Designing a minibinder against an AMP-activated protein kinase glycogen-binding domain

A tryptophan, with its broad, flat indole ring, sits on a strand at this site, just ahead of a methionine-proline-glycine loop. The target is a protein from the FCB group of bacteria that contains an AMP-activated protein kinase glycogen-binding domain, and the binder has 68 residues. None of these binders has been made or assayed, so every structure and every effect on binding is a prediction.

Target sequence: MTGRMTVGVSALLLCSCGLMRPVERPQSEGVDLVLWMPGASSVQVLGDWNEWGGLVAAGGVIDPLAGMMSRNPEGFWTLDISHLEGGSYRYSFLVNGHGWLRDPVNPLTSEFQGRTVSLVMIPD

Starting binder: MPSMEEQLKSLYNYIQNDDEWGYEIEEEDDDDDGPEYRFILRTDFDEFEFELTEEQYKILKKAKEENQ

Structure prediction before any mutation:
Amino acid sequence: MTGRMTVGVSALLLCSCGLMRPVERPQSEGVDLVLWMPGASSVQVLGDWNEWGGLVAAGGVIDPLAGMMSRNPEGFWTLDISHLEGGSYRYSFLVNGHGWLRDPVNPLTSEFQGRTVSLVMIPD
Amino acid sequence: MPSMEEQLKSLYNYIQNDDEWGYEIEEEDDDDDGPEYRFILRTDFDEFEFELTEEQYKILKKAKEENQ
């Protein structure tokens, strides 16, 4: 038994599982959605609480102001959703009005119109 | 709020596993001012270029190395 720290291997196994990943979000002051996208001109969060910006209606045109996020100087887009009543909400980000992606830091997913989307649970 | 490092790593991990998004991480050595760093995301319809700080570049490069 030589070279590296054999004892340390056991500690790495205990630390590396996904057990630590989701428990730290959101941090403290409420429920914020965050996306890093510094080159974007706009980012919207569309989801169950805002009728997906109008997509719920057949042939609906997305409202360009629905779910509009604010960008800080470092390129993080944020939106506070602490006002939502308790429950489960599907959502996704829409970048520049046409670039969809699910929330990269949120491991919970669901489906909307055949598309994988993110899922958030708001406590009562 | 997730840290900057967590946000950047999570975005990288998402786009490298998504068939609809392409990416590049570039270092362009430019003349007198040293290297410029860019993160480029592509879809069939758009290209997004993100100017990176050196710190952000190192975070993304490390995330790429960890997912090789």

All mutations are in the binder, and each mutant is compared with the parent sequence, the best design up to that point.

1. What happens with P to V at position 2, in the opening loop, and F to E at position 50, on strand 3? Predicted binding is essentially unchanged. Neither the starting binder nor the mutant settles into a reliable position on the target, so there are no contacts to interpret. The parent sequence stays.

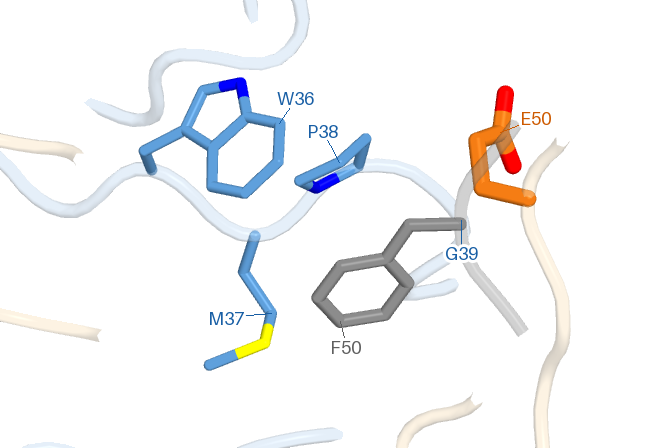
F to E at position 50 near target W36, M37, P38 and G39, with the old side chain gray, the new one orange and target residues blue. These views use one predicted model apiece and draw its polar contacts as dashes; the discussion ignores those that don't recur across predictions.

2. What does S to A at position 10, in helix 1, do? Computed binding goes up. The binder now takes a defined position, with A10 against target P104 and V105. A methyl group probably suits these nonpolar neighbors better than a hydroxyl, and alanine also favors a helix. This mutant becomes the parent sequence.

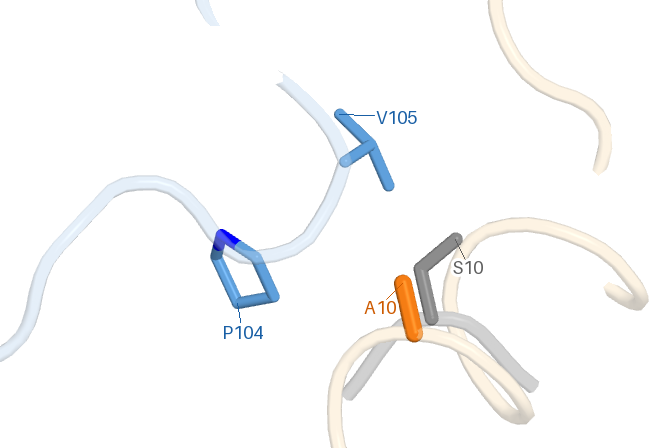
S to A at position 10, with target P104 and V105.

3. How about L to M at position 11, in helix 1, with F to T at position 48, on strand 3? Predicted affinity is lower, and the placement becomes uncertain. In the parent, L11 only grazes target W36, M37, L101 and P104, while F48 rests on target G39, A40, V95 and N96. A small, polar threonine may cover that patch poorly, though the methionine could share the blame. Both mutations are dropped.

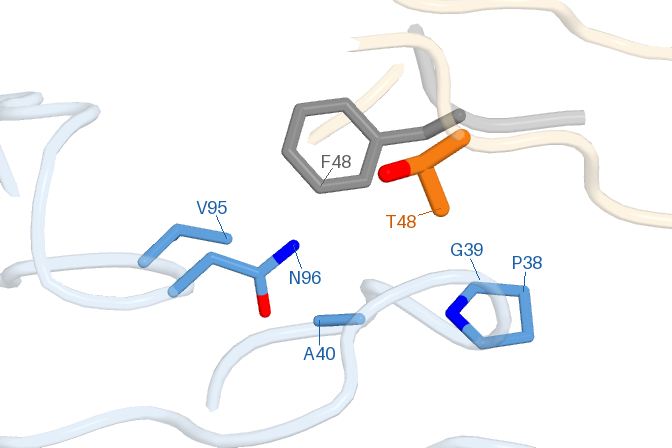
F to T at position 48, overlaid on the parent's pose, with target P38, G39, A40, V95 and N96.

4. What follows from D to Y at position 46, on strand 3? Predicted binding is much weaker. The binder's D46 lies against target N96, whereas the mutant has no dependable binding mode. A short polar side chain seems to fit beside that amide where a bulky ring does not, and the aspartate stays.

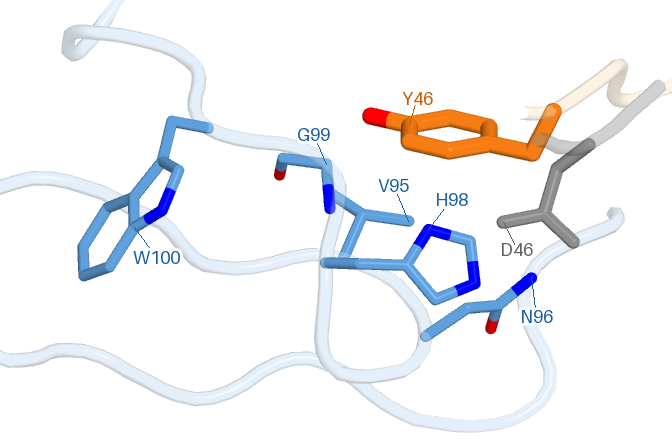
D to Y at position 46, with target V95, N96, H98, G99 and W100.

5. What comes of Q to E at position 7, in helix 1, and F to I at position 39, on strand 2? Computed binding goes down, with no clear docking left. The binder's Q7 hydrogen-bonds to the backbone of target V34 and W36 and leans on target W36, F76 and V105; its F39 makes no lasting contact. Glutamate loses the amide's hydrogen-bond donor and brings charge to a greasy patch, a plausible cause, although position 39 could affect the fold. Neither is kept.

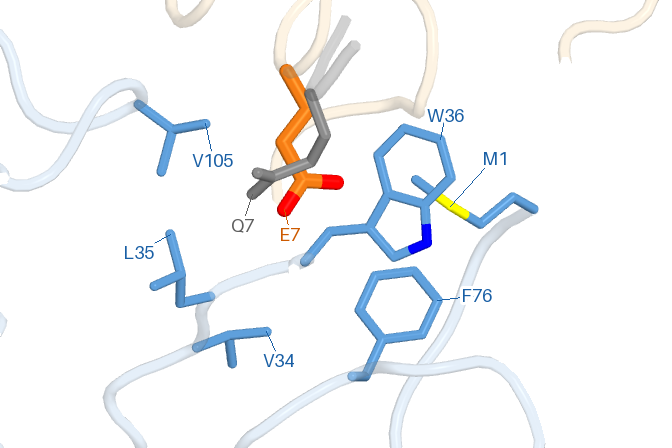
Q to E at position 7, with target V34, L35, W36, F76 and V105.

6. Where do W to I at position 21, in a loop, and Q to A at position 56, in helix 2, take us? Predicted affinity is far lower, and the binder loses its defined position. Its W21 lies on target G99 and hydrogen-bonds to the backbone of target W100, while its Q56 merely brushes target W36. Isoleucine offers neither a flat ring nor a side-chain donor, making it the likelier culprit. The parent sequence stands.

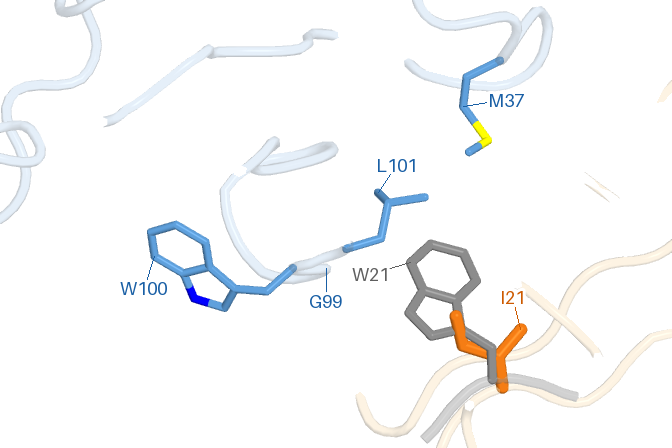
W to I at position 21, overlaid on the parent's pose, with target M37, G99, W100 and L101.

7. And A to V at position 10, with F to L at position 39? Computed binding hardly moves, although the binder shifts. Position 10 leaves target P104 and V105 for target W36, and position 39 still has no steady partner. Binder N13 reaches target P104 and binder M1 makes a backbone hydrogen bond with target E74, but binder Q7 loses its bond to target V34. Gains and losses may cancel, and the parent is retained.

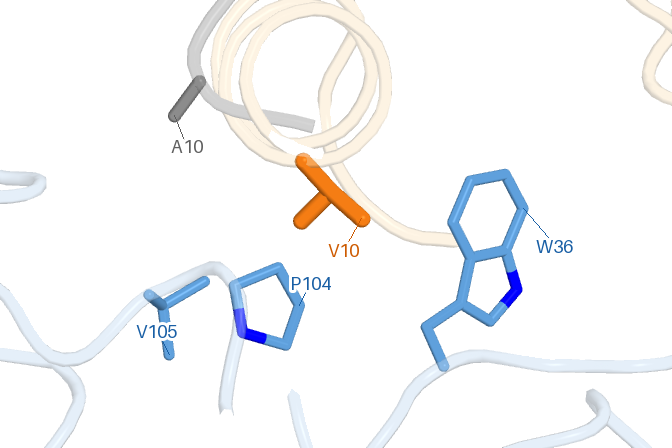
A to V at position 10, with the parent overlaid on the new pose, beside target W36, P104 and V105.

8. What is the effect of Y to L at position 14, in helix 1, and E to Y at position 49, on strand 3? Predicted binding is much stronger. The binder's Y14 touches target L101 and R102 and hydrogen-bonds to the latter's backbone; L14 gives up that bond but adds target P104. Position 49 stays marginal, skimming target G39 and now P38 too. Binder L11 also closes on target L101, so the smaller leucine may let the helix sit more snugly, though neither mutation is tried alone. Both enter the parent sequence.

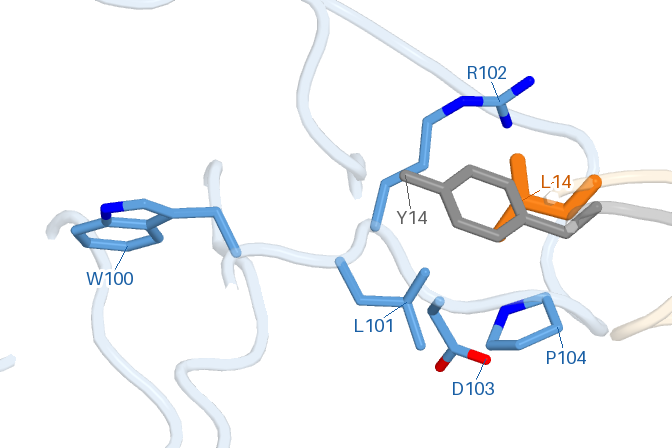
Y to L at position 14, with target L101, R102, D103 and P104.

9. How does A to V at position 10 fare alongside F to L at position 45, in a loop? Computed binding goes down sharply. Both positions keep their partners, target P104 and V105 for the first and target H98 for the second. Elsewhere, binder M1 and M4 lose target F76 and E74, and binder Q7 loses its hydrogen bond to target W36. The start of the chain appears to loosen, but either mutation could be responsible, and both are discarded.

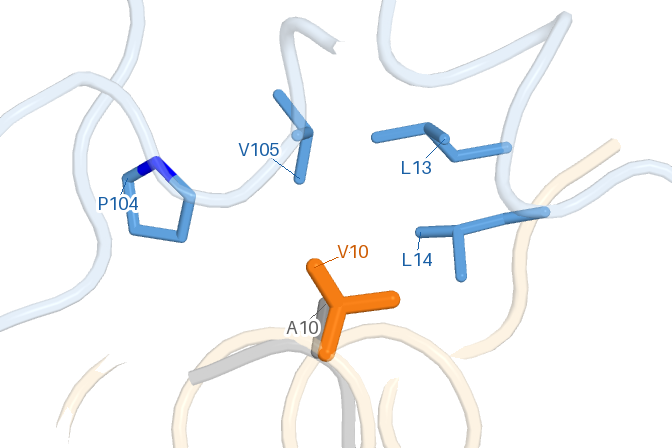
A to V at position 10, with the parent overlaid on the new pose, beside target P104 and V105.

10. What does P to I at position 2 bring? Predicted affinity is much lower. The binder shifts, and position 2 moves from target V34 to F76. Binder M1 loses target F76, and binder M4 loses target W36 and E74. New contacts from binder L11 and N13 apparently do not compensate. Proline may help orient the chain's start in this parent, and it stays.

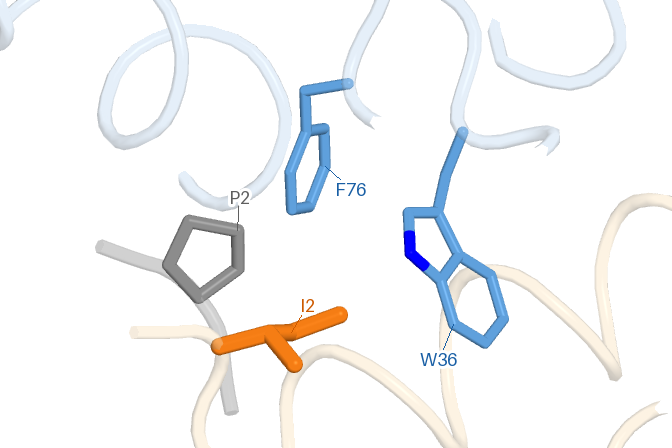
P to I at position 2, with the parent overlaid on the new pose, beside target W36 and F76.

11. What about L to T at position 14, with F to I at position 48? Predicted affinity is higher. The binder's T14 keeps leucine's contacts with target L101, R102 and P104 and adds a hydrogen bond to R102. Its I48 holds on to target M37 and picks up G39, while giving up A40, V95 and N96. Threonine's mix of methyl and hydroxyl plausibly suits a partly polar spot, but the credit belongs to the pair, and both are carried forward.

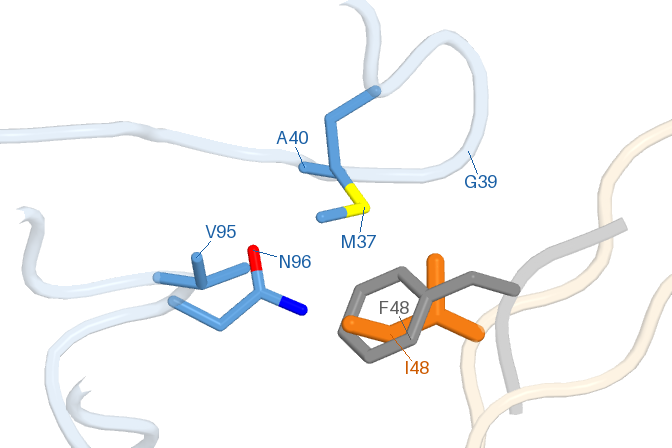
F to I at position 48, with target M37, G39, A40, V95 and N96.

12. Does P to F at position 2 make a difference? Predicted binding stays about level. In the current parent, binder P2 rests on target V105, and phenylalanine does the same. The larger ring finds no further partner, and the mutation is not adopted.

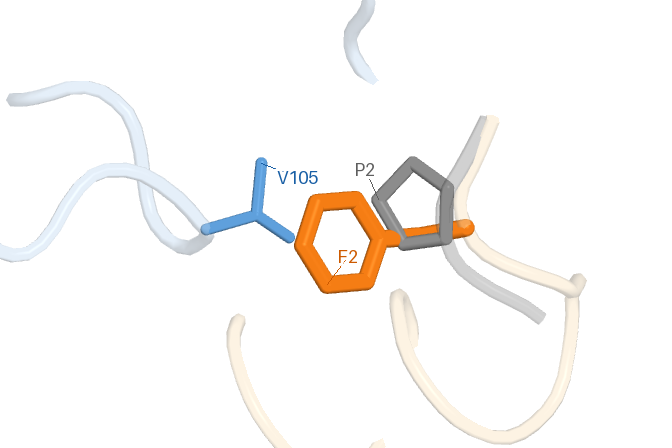
P to F at position 2, with target V105.

13. What of P to V at position 2, on its own? Computed binding is again about the same. Valine also meets target V105, suggesting that this contact accepts nonpolar side chains of various sizes. The earlier loss with isoleucine comes from a different parent, so it may reflect that setting. Proline remains.

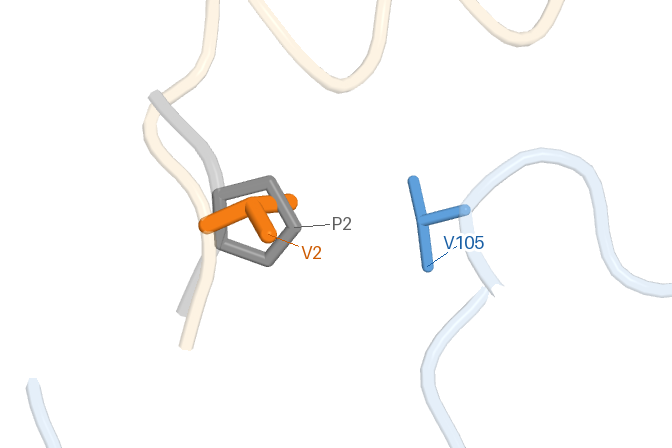
P to V at position 2, with target V105.

14. What results from A to M at position 10 and I to W at position 48? Predicted binding is far weaker. The binder's M10 still touches target P104 and V105, and its W48 adds target V95 to M37 and G39. Binder T43 and D46 even gain contacts with target H98. The contacts do not explain the drop, though two larger side chains might strain the fit. The parent sequence is unchanged.

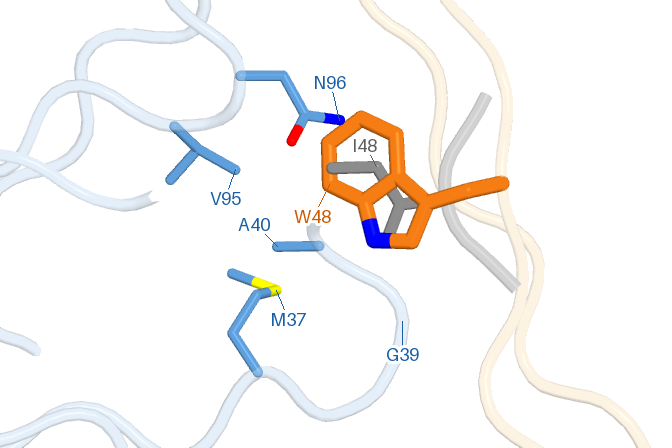
I to W at position 48, with target M37, G39, A40, V95 and N96.

15. What happens with W to V at position 21? Computed binding goes down steeply, and no reliable docking remains. In this parent, W21 spreads over target V95, G99 and L101 and hydrogen-bonds to the backbone of target W100. Valine can supply neither that reach nor that bond. This single mutation shows how much the modelled interface depends on the tryptophan, which is kept.

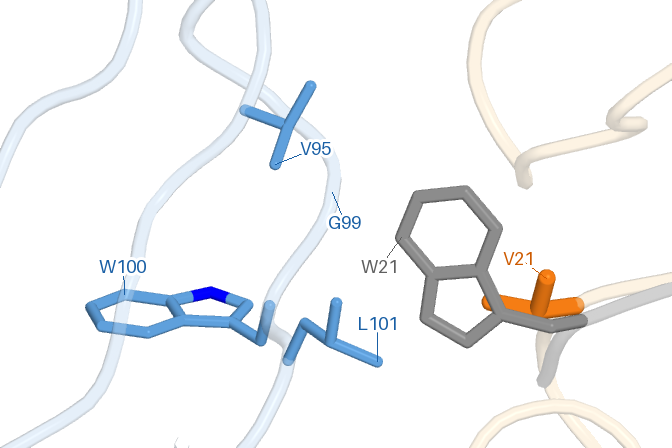
W to V at position 21, overlaid on the parent's pose, with target V95, G99, W100 and L101.

16. How do L to Q at position 11 and W to Y at position 21 play out? Predicted affinity is far lower, and the placement is uncertain. Tyrosine is aromatic, but its shape and donor position may not reproduce the indole's fit beside target G99 and W100. Glutamine also puts a polar group where leucine skirts target W36, M37, L101 and P104. Either could hurt, and neither is kept.

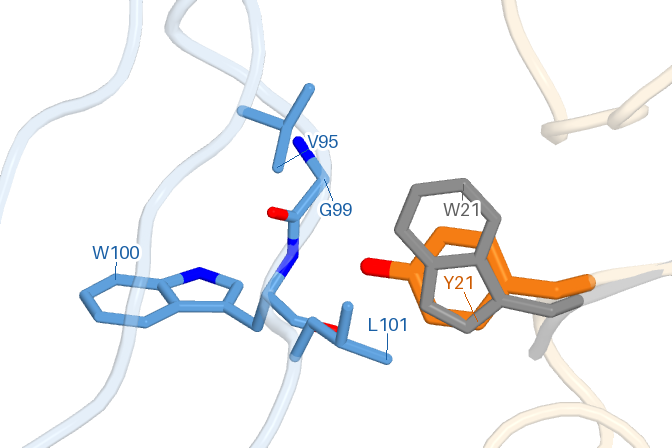
W to Y at position 21, overlaid on the parent's pose, with target V95, G99, W100 and L101.

17. What does F to N at position 50 do? Predicted binding is stronger. The binder's F50 lies against target W36, M37 and P38; N50 lets go of M37 but hydrogen-bonds to the backbone of target G39. Binder L11, I15 and I48 also gain contacts with target W36, L101 and V95, respectively. A compact, neutral amide probably satisfies the loop's backbone while letting its neighbors move closer. The mutation is adopted.

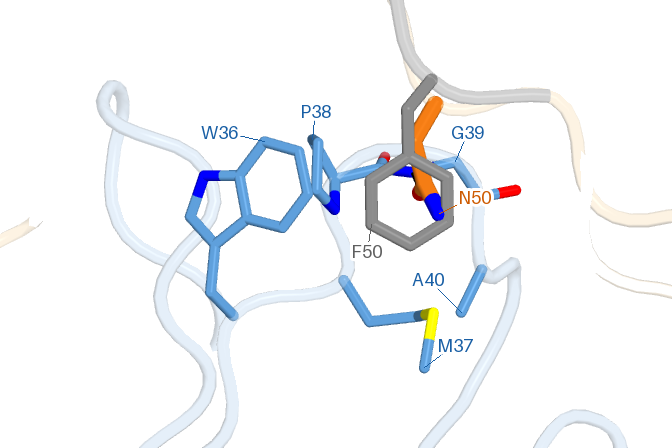
F to N at position 50, with target W36, M37, P38, G39 and A40.

This mutant is the best design overall, with a confidently modelled interface and much stronger predicted binding than the start. It carries A10, T14, I48, Y49 and N50.

Final binder: MPSMEEQLKALYNTIQNDDEWGYEIEEEDDDDDGPEYRFILRTDFDEIYNELTEEQYKILKKAKEENQ

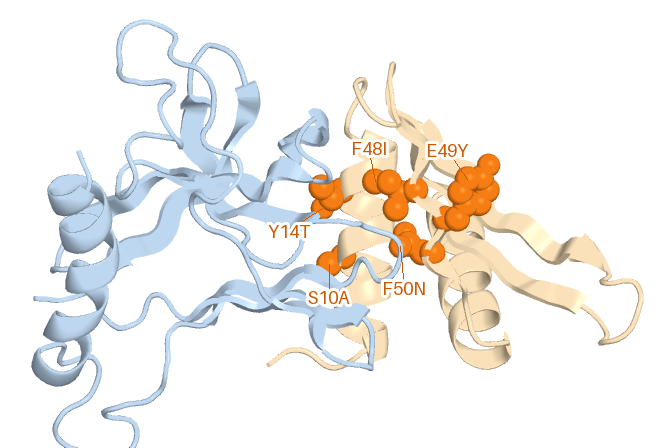
The final complex, with the target pale blue, the binder pale orange and side chains that differ from the start as orange spheres.

What does this target want from a binder? The predictions favor nonpolar cover for target W36, supplied by binder M4, L8, L11 and L52, with a neutral Q7 beside target F76. They favor a small alanine at position 10 against target P104 and V105, and a tryptophan at position 21 that spans target V95, G99 and L101 and bonds to the W100 backbone. On the evidence of paired mutations, threonine suits position 14 and isoleucine suits position 48.

Polar groups are favored where they find partners: binder T14 with target R102, binder D46 with target N96, and binder N50 with the target G39 backbone. Binder E20 also forms a salt bridge with target R115, though no mutant probes it. The predictions argue most clearly against replacing W21 or putting tyrosine at position 46, and more tentatively against charge at position 7, polarity at position 11 and added bulk at positions 10 and 48 together.